The surface in question belongs to TsaE, a bacterial protein of tRNA threonylcarbamoyladenosine biosynthesis. It is made mostly of helices and loops, and mixes aromatic rings, prolines and aliphatic side chains with several glutamates.

Here is the target: MGKSINIISHSPEETVKIGTKIAPFIGIGKIVYLNGDLGTGKTTLVQGITSYYNCLQRAKSPTFIIISSYKGDIQVHHCDLFRINNSEEIFDLSIEEYLETGNLIIEWPEKASIYLPPPTLEINFKHTSSDTNRNIILYSENEELIDAI

And here is our starting minibinder, 93 residues long: DDDDDEEREERFERLKRRLTEYVRELNSPNYDPEEVEELMERILELIEELLEEIGDDDDRIDRLALQFWYRYMRRQYRLFRRRHPRHFDDDDQ

This is the structural model for those sequences.
Amino acid sequence: MGKSINIISHSPEETVKIGTKIAPFIGIGKIVYLNGDLGTGKTTLVQGITSYYNCLQRAKSPTFIIISSYKGDIQVHHCDLFRINNSEEIFDLSIEEYLETGNLIIEWPEKASIYLPPPTLEINFKHTSSDTNRNIILYSENEELIDAI
Amino acid sequence: DDDDDEEREERFERLKRRLTEYVRELNSPNYDPEEVEELMERILELIEELLEEIGDDDDRIDRLALQFWYRYMRRQYRLFRRRHPRHFDDDDQ
Repeated sequence: MGKSINIISHSPEETVKIGTKIAPFIGIGKIVYLNGDLGTGKTTLVQGITSYYNCLQRAKSPTFIIISSYKGDIQVHHCDLFRINNSEEIFDLSIEEYLETGNLIIEWPEKASIYLPPPTLEINFKHTSSDTNRNIILYSENEELIDAI
Repeated sequence: DDDDDEEREERFERLKRRLTEYVRELNSPNYDPEEVEELMERILELIEELLEEIGDDDDRIDRLALQFWYRYMRRQYRLFRRRHPRHFDDDDQ
């Protein structure tokens, strides 16, 4: 029932533009999963999302802090679960409260996948043979959302 | 005769399917607000049923998960109601 599209990004600027294109579909109360290896791309895409919502600060990786929130037209909550050790730690974060004021963009969702609600959009970043190119695969259970992107 | 673990696991899988259905329906460009509201209410009812059936300490992780999903769905329901206020000015009310 779901649908995917594959977009090749040739630069960080193209990745930012992809983030800007998806932002209208992930407003208040929506969850996005970001999957992919350590490195660039995930936070760069979040910069496109925060730019679309006119957030006051440029998005940066929240790995050390776990959740960073950026205030704009809505709040963009960027959550990185890389450092949690047990899936149960997700309950201490009260992530459901963040959805009242904005979206929630989760990196490394598999660290707590048993407890996370299904996402509106799941994004997979894959390297290509080029160091600068990325395959960015957008998936949603809602095919019409993918068609509209 | 009654295997509570197997029945509970089936209800958890049904809950996950309904949550996925909710995400799919809500993100359709022309979703029916009444259908989405009904689905959320059914999900809340299922979570409440599972919470009533779950035991004490042996099911701590399941209880934490159900409590989280309950709070999640209640917050989603509140957000949904704010985006779809009832019509009081319907001419044929």

Every structure and every change in binding here is computed, not measured. Each mutant is built on the best design so far, the incumbent, and compared with it. Mutations are always in the binder.

## Mutant 1: position 68

We begin with tyrosine in place of Phe68, in helix 3, and predicted affinity goes down. The ring gains a hydroxyl, but neither design can be placed reliably on the target, so contacts offer no explanation.

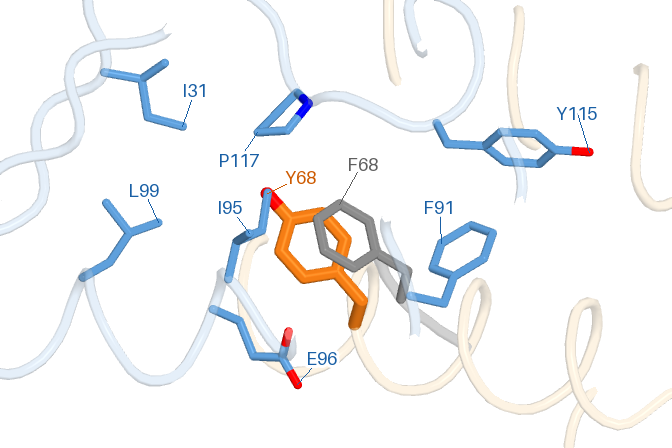
Tyrosine (orange) in place of Phe68 (gray), with target residues in blue, including Phe91, Glu96 and Tyr115. Only one of the repeated predictions is pictured each time, with dashes for its possible hydrogen bonds; a bond that most other predictions lack is treated as absent in the text.

## Mutant 2: position 19

If helix 1 takes on isoleucine in place of Leu19, engagement will likely be impaired. Only the branching changes, and with both placements uncertain we cannot say why that matters.

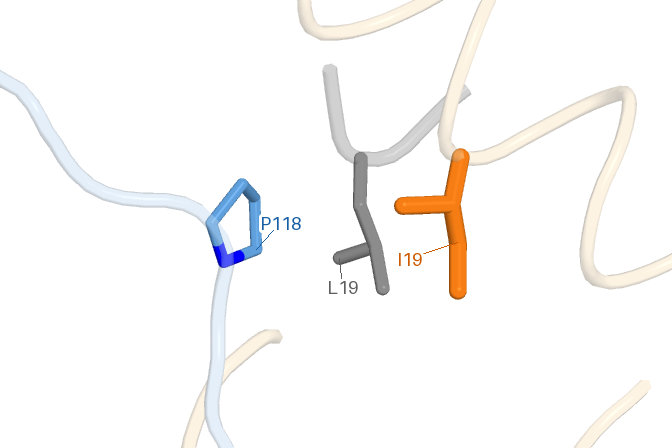
Isoleucine in place of Leu19, with the target's Pro118.

## Mutant 3: position 78

With tryptophan in place of Arg78, the interface is expected to weaken. Helix 3 trades a positive charge for a bulky ring; again there is no dependable complex to interpret.

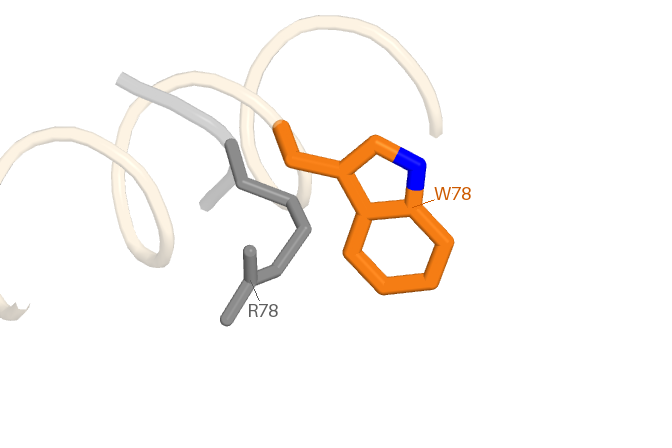
Tryptophan in place of Arg78, with the old binder overlaid on the new pose and no target residue near enough to draw.

## Mutant 4: position 68

With tryptophan in place of Phe68, predicted binding worsens. The larger ring leaves the docking just as unresolved, and the starting design remains the incumbent.

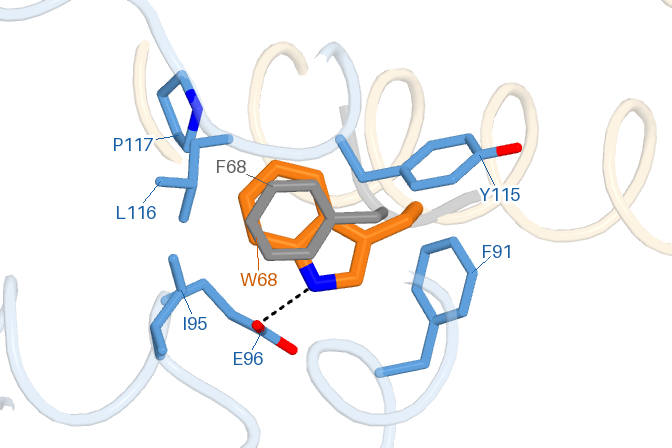
Tryptophan in place of Phe68, among target residues including Phe91, Tyr115 and Pro117.

## Mutant 5: position 26

Glutamine in place of Leu26 likely makes a tighter binder, by the prediction. We now have a credible complex, in which this helix 1 glutamine just grazes the target's Lys30. A polar amide may suit that charged neighbour better than leucine does, though so faint a contact hardly explains the gain. This becomes the incumbent.

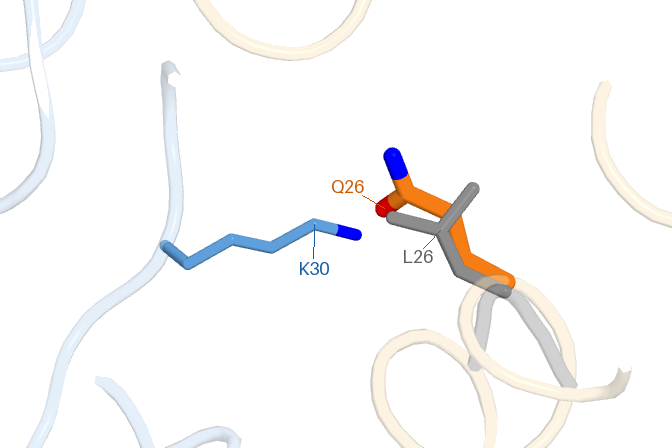
Glutamine in place of Leu26, with the target's Lys30.

## Mutant 6: position 78

With glutamate in place of Arg78, the target is predicted to be engaged worse than by the incumbent. The arginine forms a salt bridge with the target's Glu100, whereas the mutant finds no reliable placement. Reversing the charge plausibly turns attraction into repulsion.

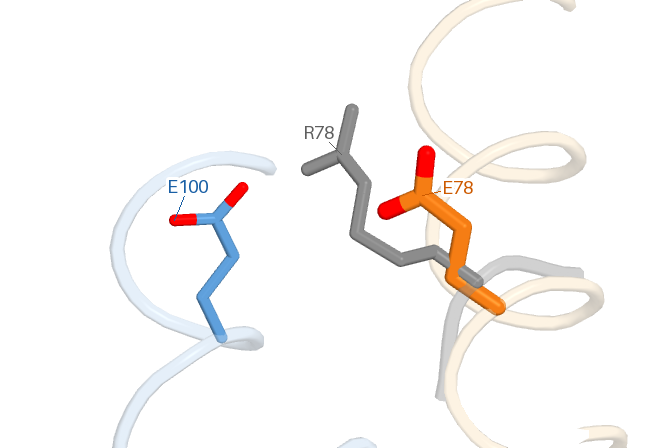
Glutamate in place of Arg78, with the target's Glu100.

## Mutant 7: position 61

For leucine in place of Ile61, computed affinity is about flat. This helix 3 isoleucine rests against the target's Glu88 and Tyr115; leucine keeps only Glu88. Elsewhere, the binder's Arg75 loses its salt bridge to the target's Glu97. Those losses appear tolerable, but we keep isoleucine.

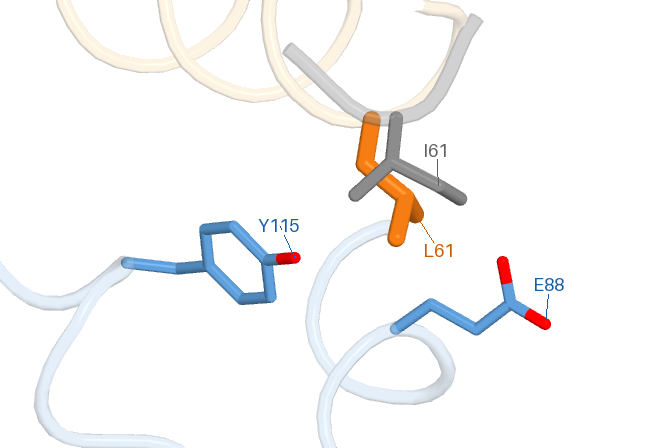
Leucine in place of Ile61, with the target's Glu88 and Tyr115.

## Mutant 8: positions 24, 71 and 79

If the binder takes lysine in place of Arg24, threonine in place of Arg71 and phenylalanine in place of Leu79, engagement is expected to suffer. In the incumbent, Arg24 in helix 1 lies against the target's Glu141 and makes a backbone hydrogen bond to its Asn142. In helix 3, Arg71 forms a salt bridge with the target's Glu96, and Leu79 touches the target's Ile28 and Glu100. The mutant's docking is uncertain. Losing the salt bridge could contribute, but we cannot single out one mutation.

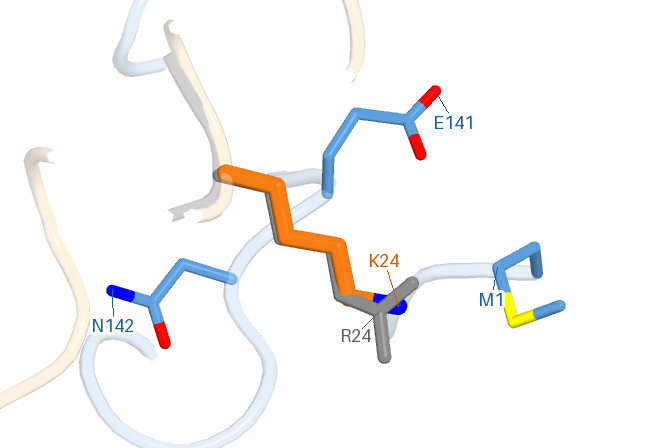
Lysine in place of Arg24, with the target's Met1, Glu141 and Asn142.

## Mutant 9: position 16

With tyrosine in place of Lys16, the modelled interface becomes far stronger. The lysine, in helix 1, only brushes the target's Ser113, Ile114 and Pro118, while tyrosine settles against Pro118. Aromatic rings stack well on proline, which may explain the gain, even as the binder's Ser28 loses a hydrogen bond to the target's Glu144. We carry Tyr16 forward with Gln26.

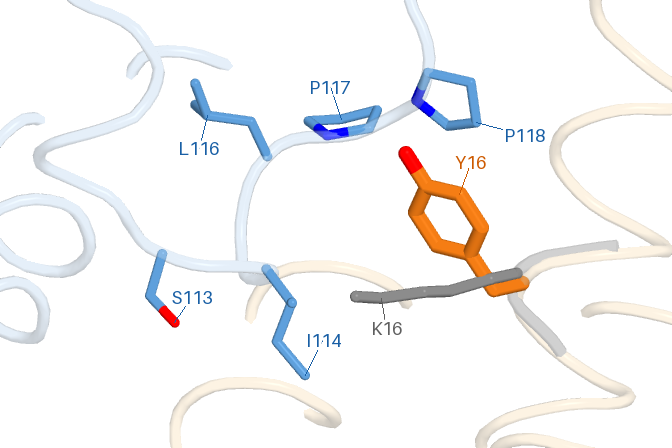
Tyrosine in place of Lys16, with target residues including Ser113, Ile114 and Pro118.

## Mutant 10: positions 29, 69 and 75

With lysine in place of Pro29, phenylalanine in place of Trp69 and lysine in place of Arg75, predicted binding worsens sharply. Beforehand, the loop proline contacts the target's Glu144. In helix 3, Trp69 leans on the target's Tyr115 and hydrogen-bonds to its backbone, while Arg75 forms salt bridges with the target's Glu97 and Glu100. Afterwards, no trustworthy complex emerges. Phenylalanine cannot donate that hydrogen bond, but any of the mutations could be responsible.

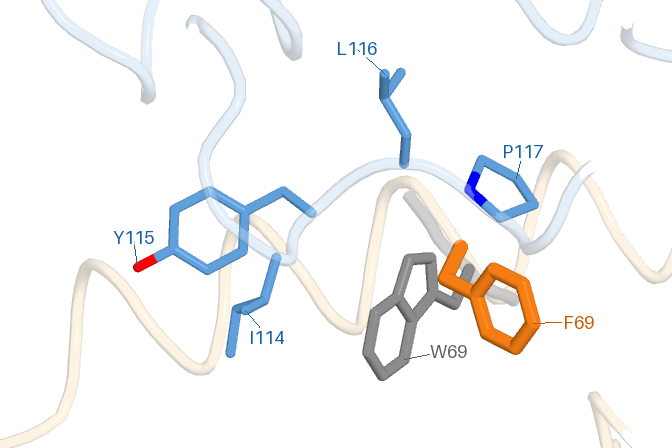
Phenylalanine in place of Trp69, overlaid on the earlier design's pose, with target residues Ile114 to Pro117.

## Mutant 11: position 27

Leucine in place of Asn27 is predicted to make a far looser binder. This helix 1 asparagine hydrogen-bonds to the target's Lys30 and Thr120 and nestles against its Asn142 and Leu145. Leucine is similar in size but has no amide to make those bonds, probably why the docking becomes unreliable.

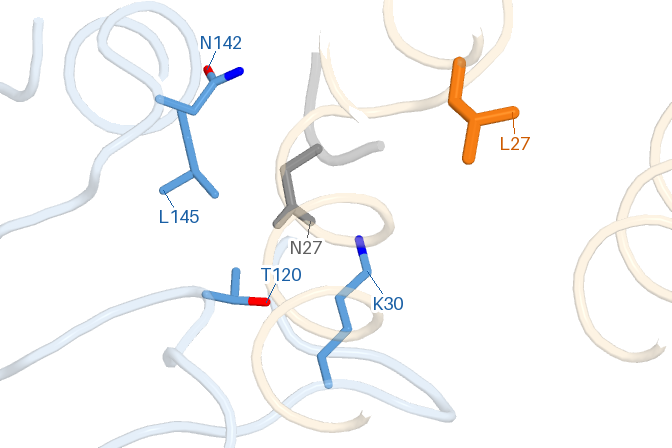
Leucine in place of Asn27, overlaid on the earlier design's pose, with the target's Lys30, Thr120, Asn142 and Leu145.

## Mutant 12: position 76

With lysine in place of Gln76, modelled engagement is far worse than the incumbent's. The glutamine, in helix 3, hydrogen-bonds to the backbone of the target's Gly29; the mutant cannot be placed with confidence. This spot seems to prefer a neutral amide to a longer, charged chain.

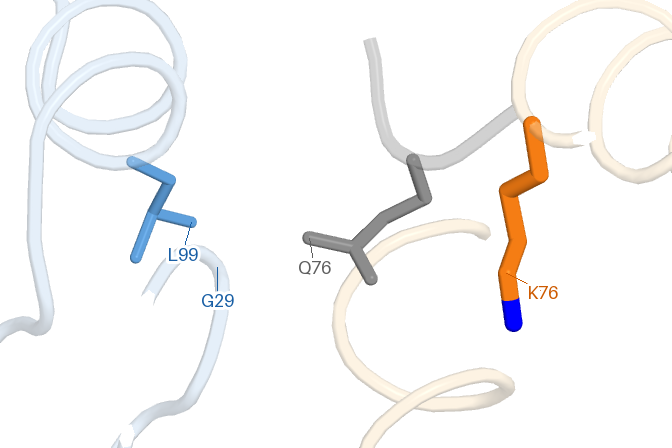
Lysine in place of Gln76, overlaid on the earlier design's pose, with the target's Gly29 and Leu99.

## Mutant 13: position 68

For valine in place of Phe68, computed affinity is down. Phenylalanine spans the target's Phe91, Ile95, Glu96 and Pro117, while valine reaches only Phe91. It is presumably too short for this largely hydrophobic patch.

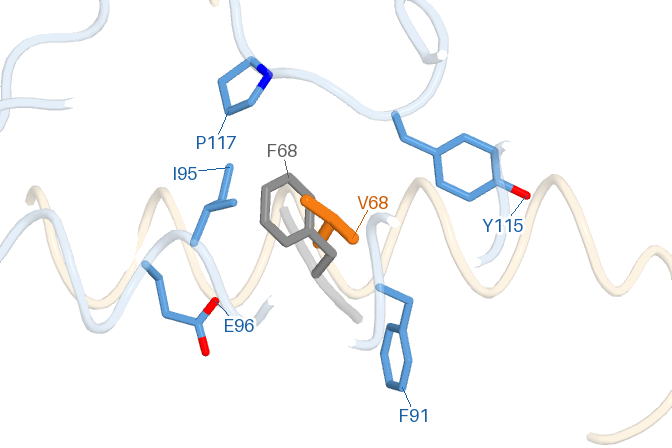
Valine in place of Phe68, with target residues including Phe91, Ile95, Glu96 and Pro117.

## Mutant 14: position 68

If the present incumbent takes tyrosine in place of Phe68, engagement is expected to be severely impaired. Phenylalanine's packing gives way to an uncertain placement. Tyrosine has now lost in two backgrounds, perhaps because its hydroxyl crowds the patch or is buried without a partner.

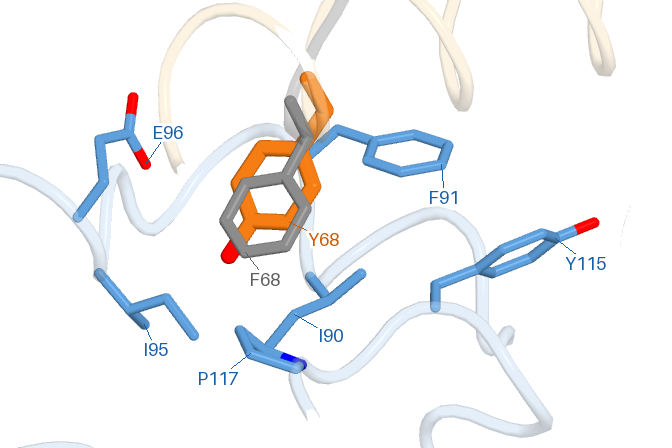
Tyrosine in place of Phe68, with target residues including Ile90, Phe91, Ile95 and Pro117.

## Mutant 15: positions 5, 68 and 75

With alanine in place of Asp5, methionine in place of Phe68 and isoleucine in place of Arg75, the predicted interface becomes far stronger. Position 5, in helix 1, has no consistent target contact either way. Methionine keeps the target's Phe91 and Glu96 but gives up Ile95 and Pro117. Isoleucine forfeits arginine's salt bridges, still lies against the target's Glu96, Glu97 and Glu100, and adds its Leu99. Meanwhile, the binder's Arg82 gains a salt bridge to that same Glu100.

Flexible methionine may fit more easily, and isoleucine may improve hydrophobic packing, but no mutation is tested alone. All three enter the incumbent.

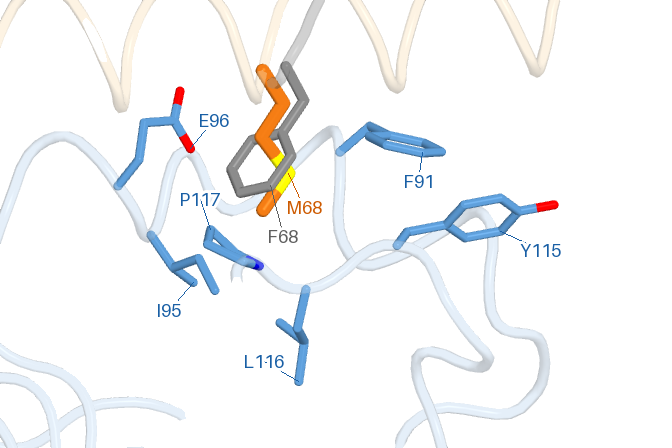
Methionine in place of Phe68, with target residues including Phe91, Ile95, Glu96 and Pro117.

## Mutant 16: positions 32, 61 and 65

With asparagine in place of Asp32, threonine in place of Ile61 and glycine in place of Ala65, predicted binding holds. Loop position 32 makes no lasting target contact in either form. Threonine keeps the packing against the target's Glu88 and Tyr115 and adds a hydrogen bond to Glu88. Glycine, in helix 3, only skims the target's Phe91 and Tyr115, where alanine sits snugly. These effects may cancel, or each may be small; the incumbent stays.

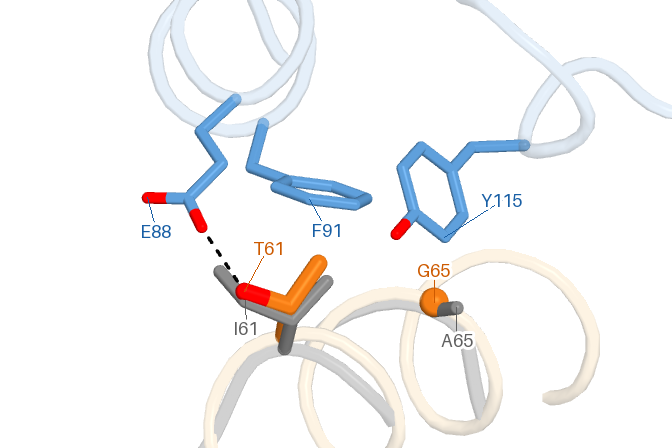
Threonine in place of Ile61 and glycine in place of Ala65, with the target's Glu88, Phe91 and Tyr115.

## Mutant 17: position 65

Glycine in place of Ala65, alone, leaves the modelled binder neither tighter nor looser. Contact with the target's Phe91 and Tyr115 again fades, so the methyl group apparently contributes little, and the previous mutant probably had little loss to offset. We keep alanine.

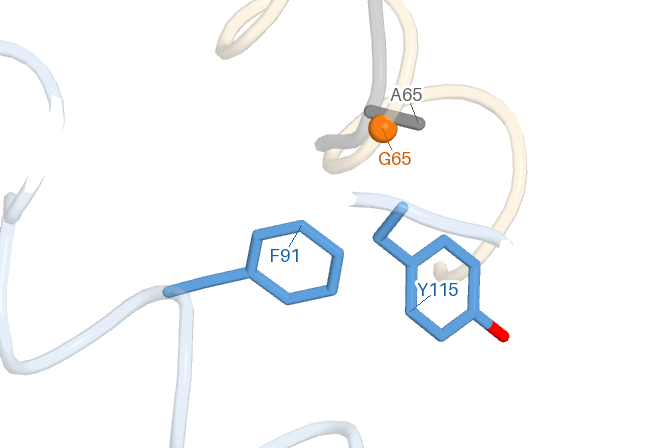
Glycine in place of Ala65, with the target's Phe91 and Tyr115.

## Mutant 18: position 28

With aspartate in place of Ser28, the target is predicted to be engaged about as well as by the incumbent. This loop residue loses its hydrogen bond to the target's Asn142 and brings a negative charge near the target's Glu144. Both look unfavourable, so the contacts do not explain the tolerance. Serine stays.

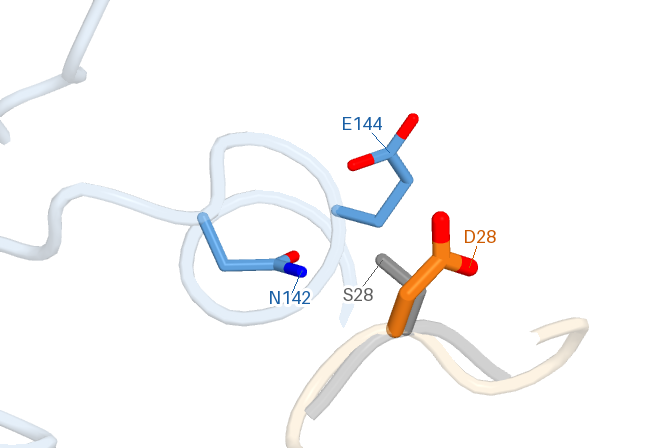
Aspartate in place of Ser28, with the target's Asn142 and Glu144.

## What this target wants

The best design overall is mutant 15, predicted to bind far better than the start. It carries Ala5, Tyr16, Gln26, Met68 and Ile75.

Here is its sequence: DDDDAEEREERFERLYRRLTEYVREQNSPNYDPEEVEELMERILELIEELLEEIGDDDDRIDRLALQMWYRYMRIQYRLFRRRHPRHFDDDDQ

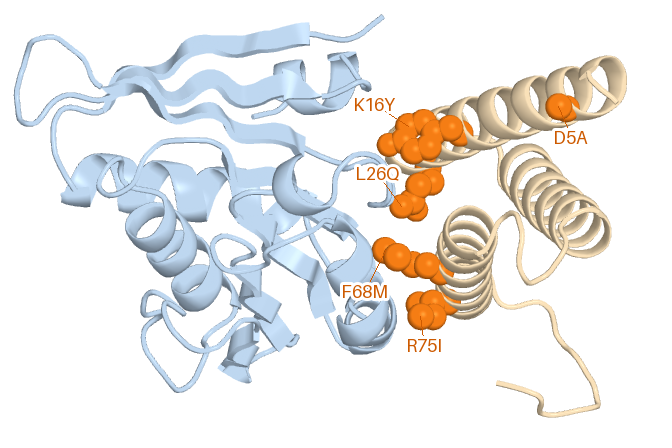
The whole final complex, with the target pale blue, the binder pale orange and side chains that differ from the start as orange spheres.

Two binder helices carry the interface. On helix 1, the predictions favour an aromatic ring at 16 against the target's Pro118, polar glutamine at 26, and asparagine at 27 bonding to the target's Lys30 and Thr120.

On helix 3, they favour a sizeable nonpolar side chain at 68 against the target's Phe91, glutamine at 76 for the target's Gly29 backbone, and arginine at 78 facing the target's Glu100. Met68 and Ile75 are supported only as a package with Ala5, and the case for keeping Arg24, Pro29, Trp69, Arg71 and Leu79 also rests on combined mutations. Positions 28, 32, 61 and 65 tolerate the changes tried.

The predictions argue against tyrosine or valine at 68, leucine at 27, lysine at 76 and glutamate at 78. On the starting design, they also disfavour isoleucine at 19 and tryptophan at 68 or 78.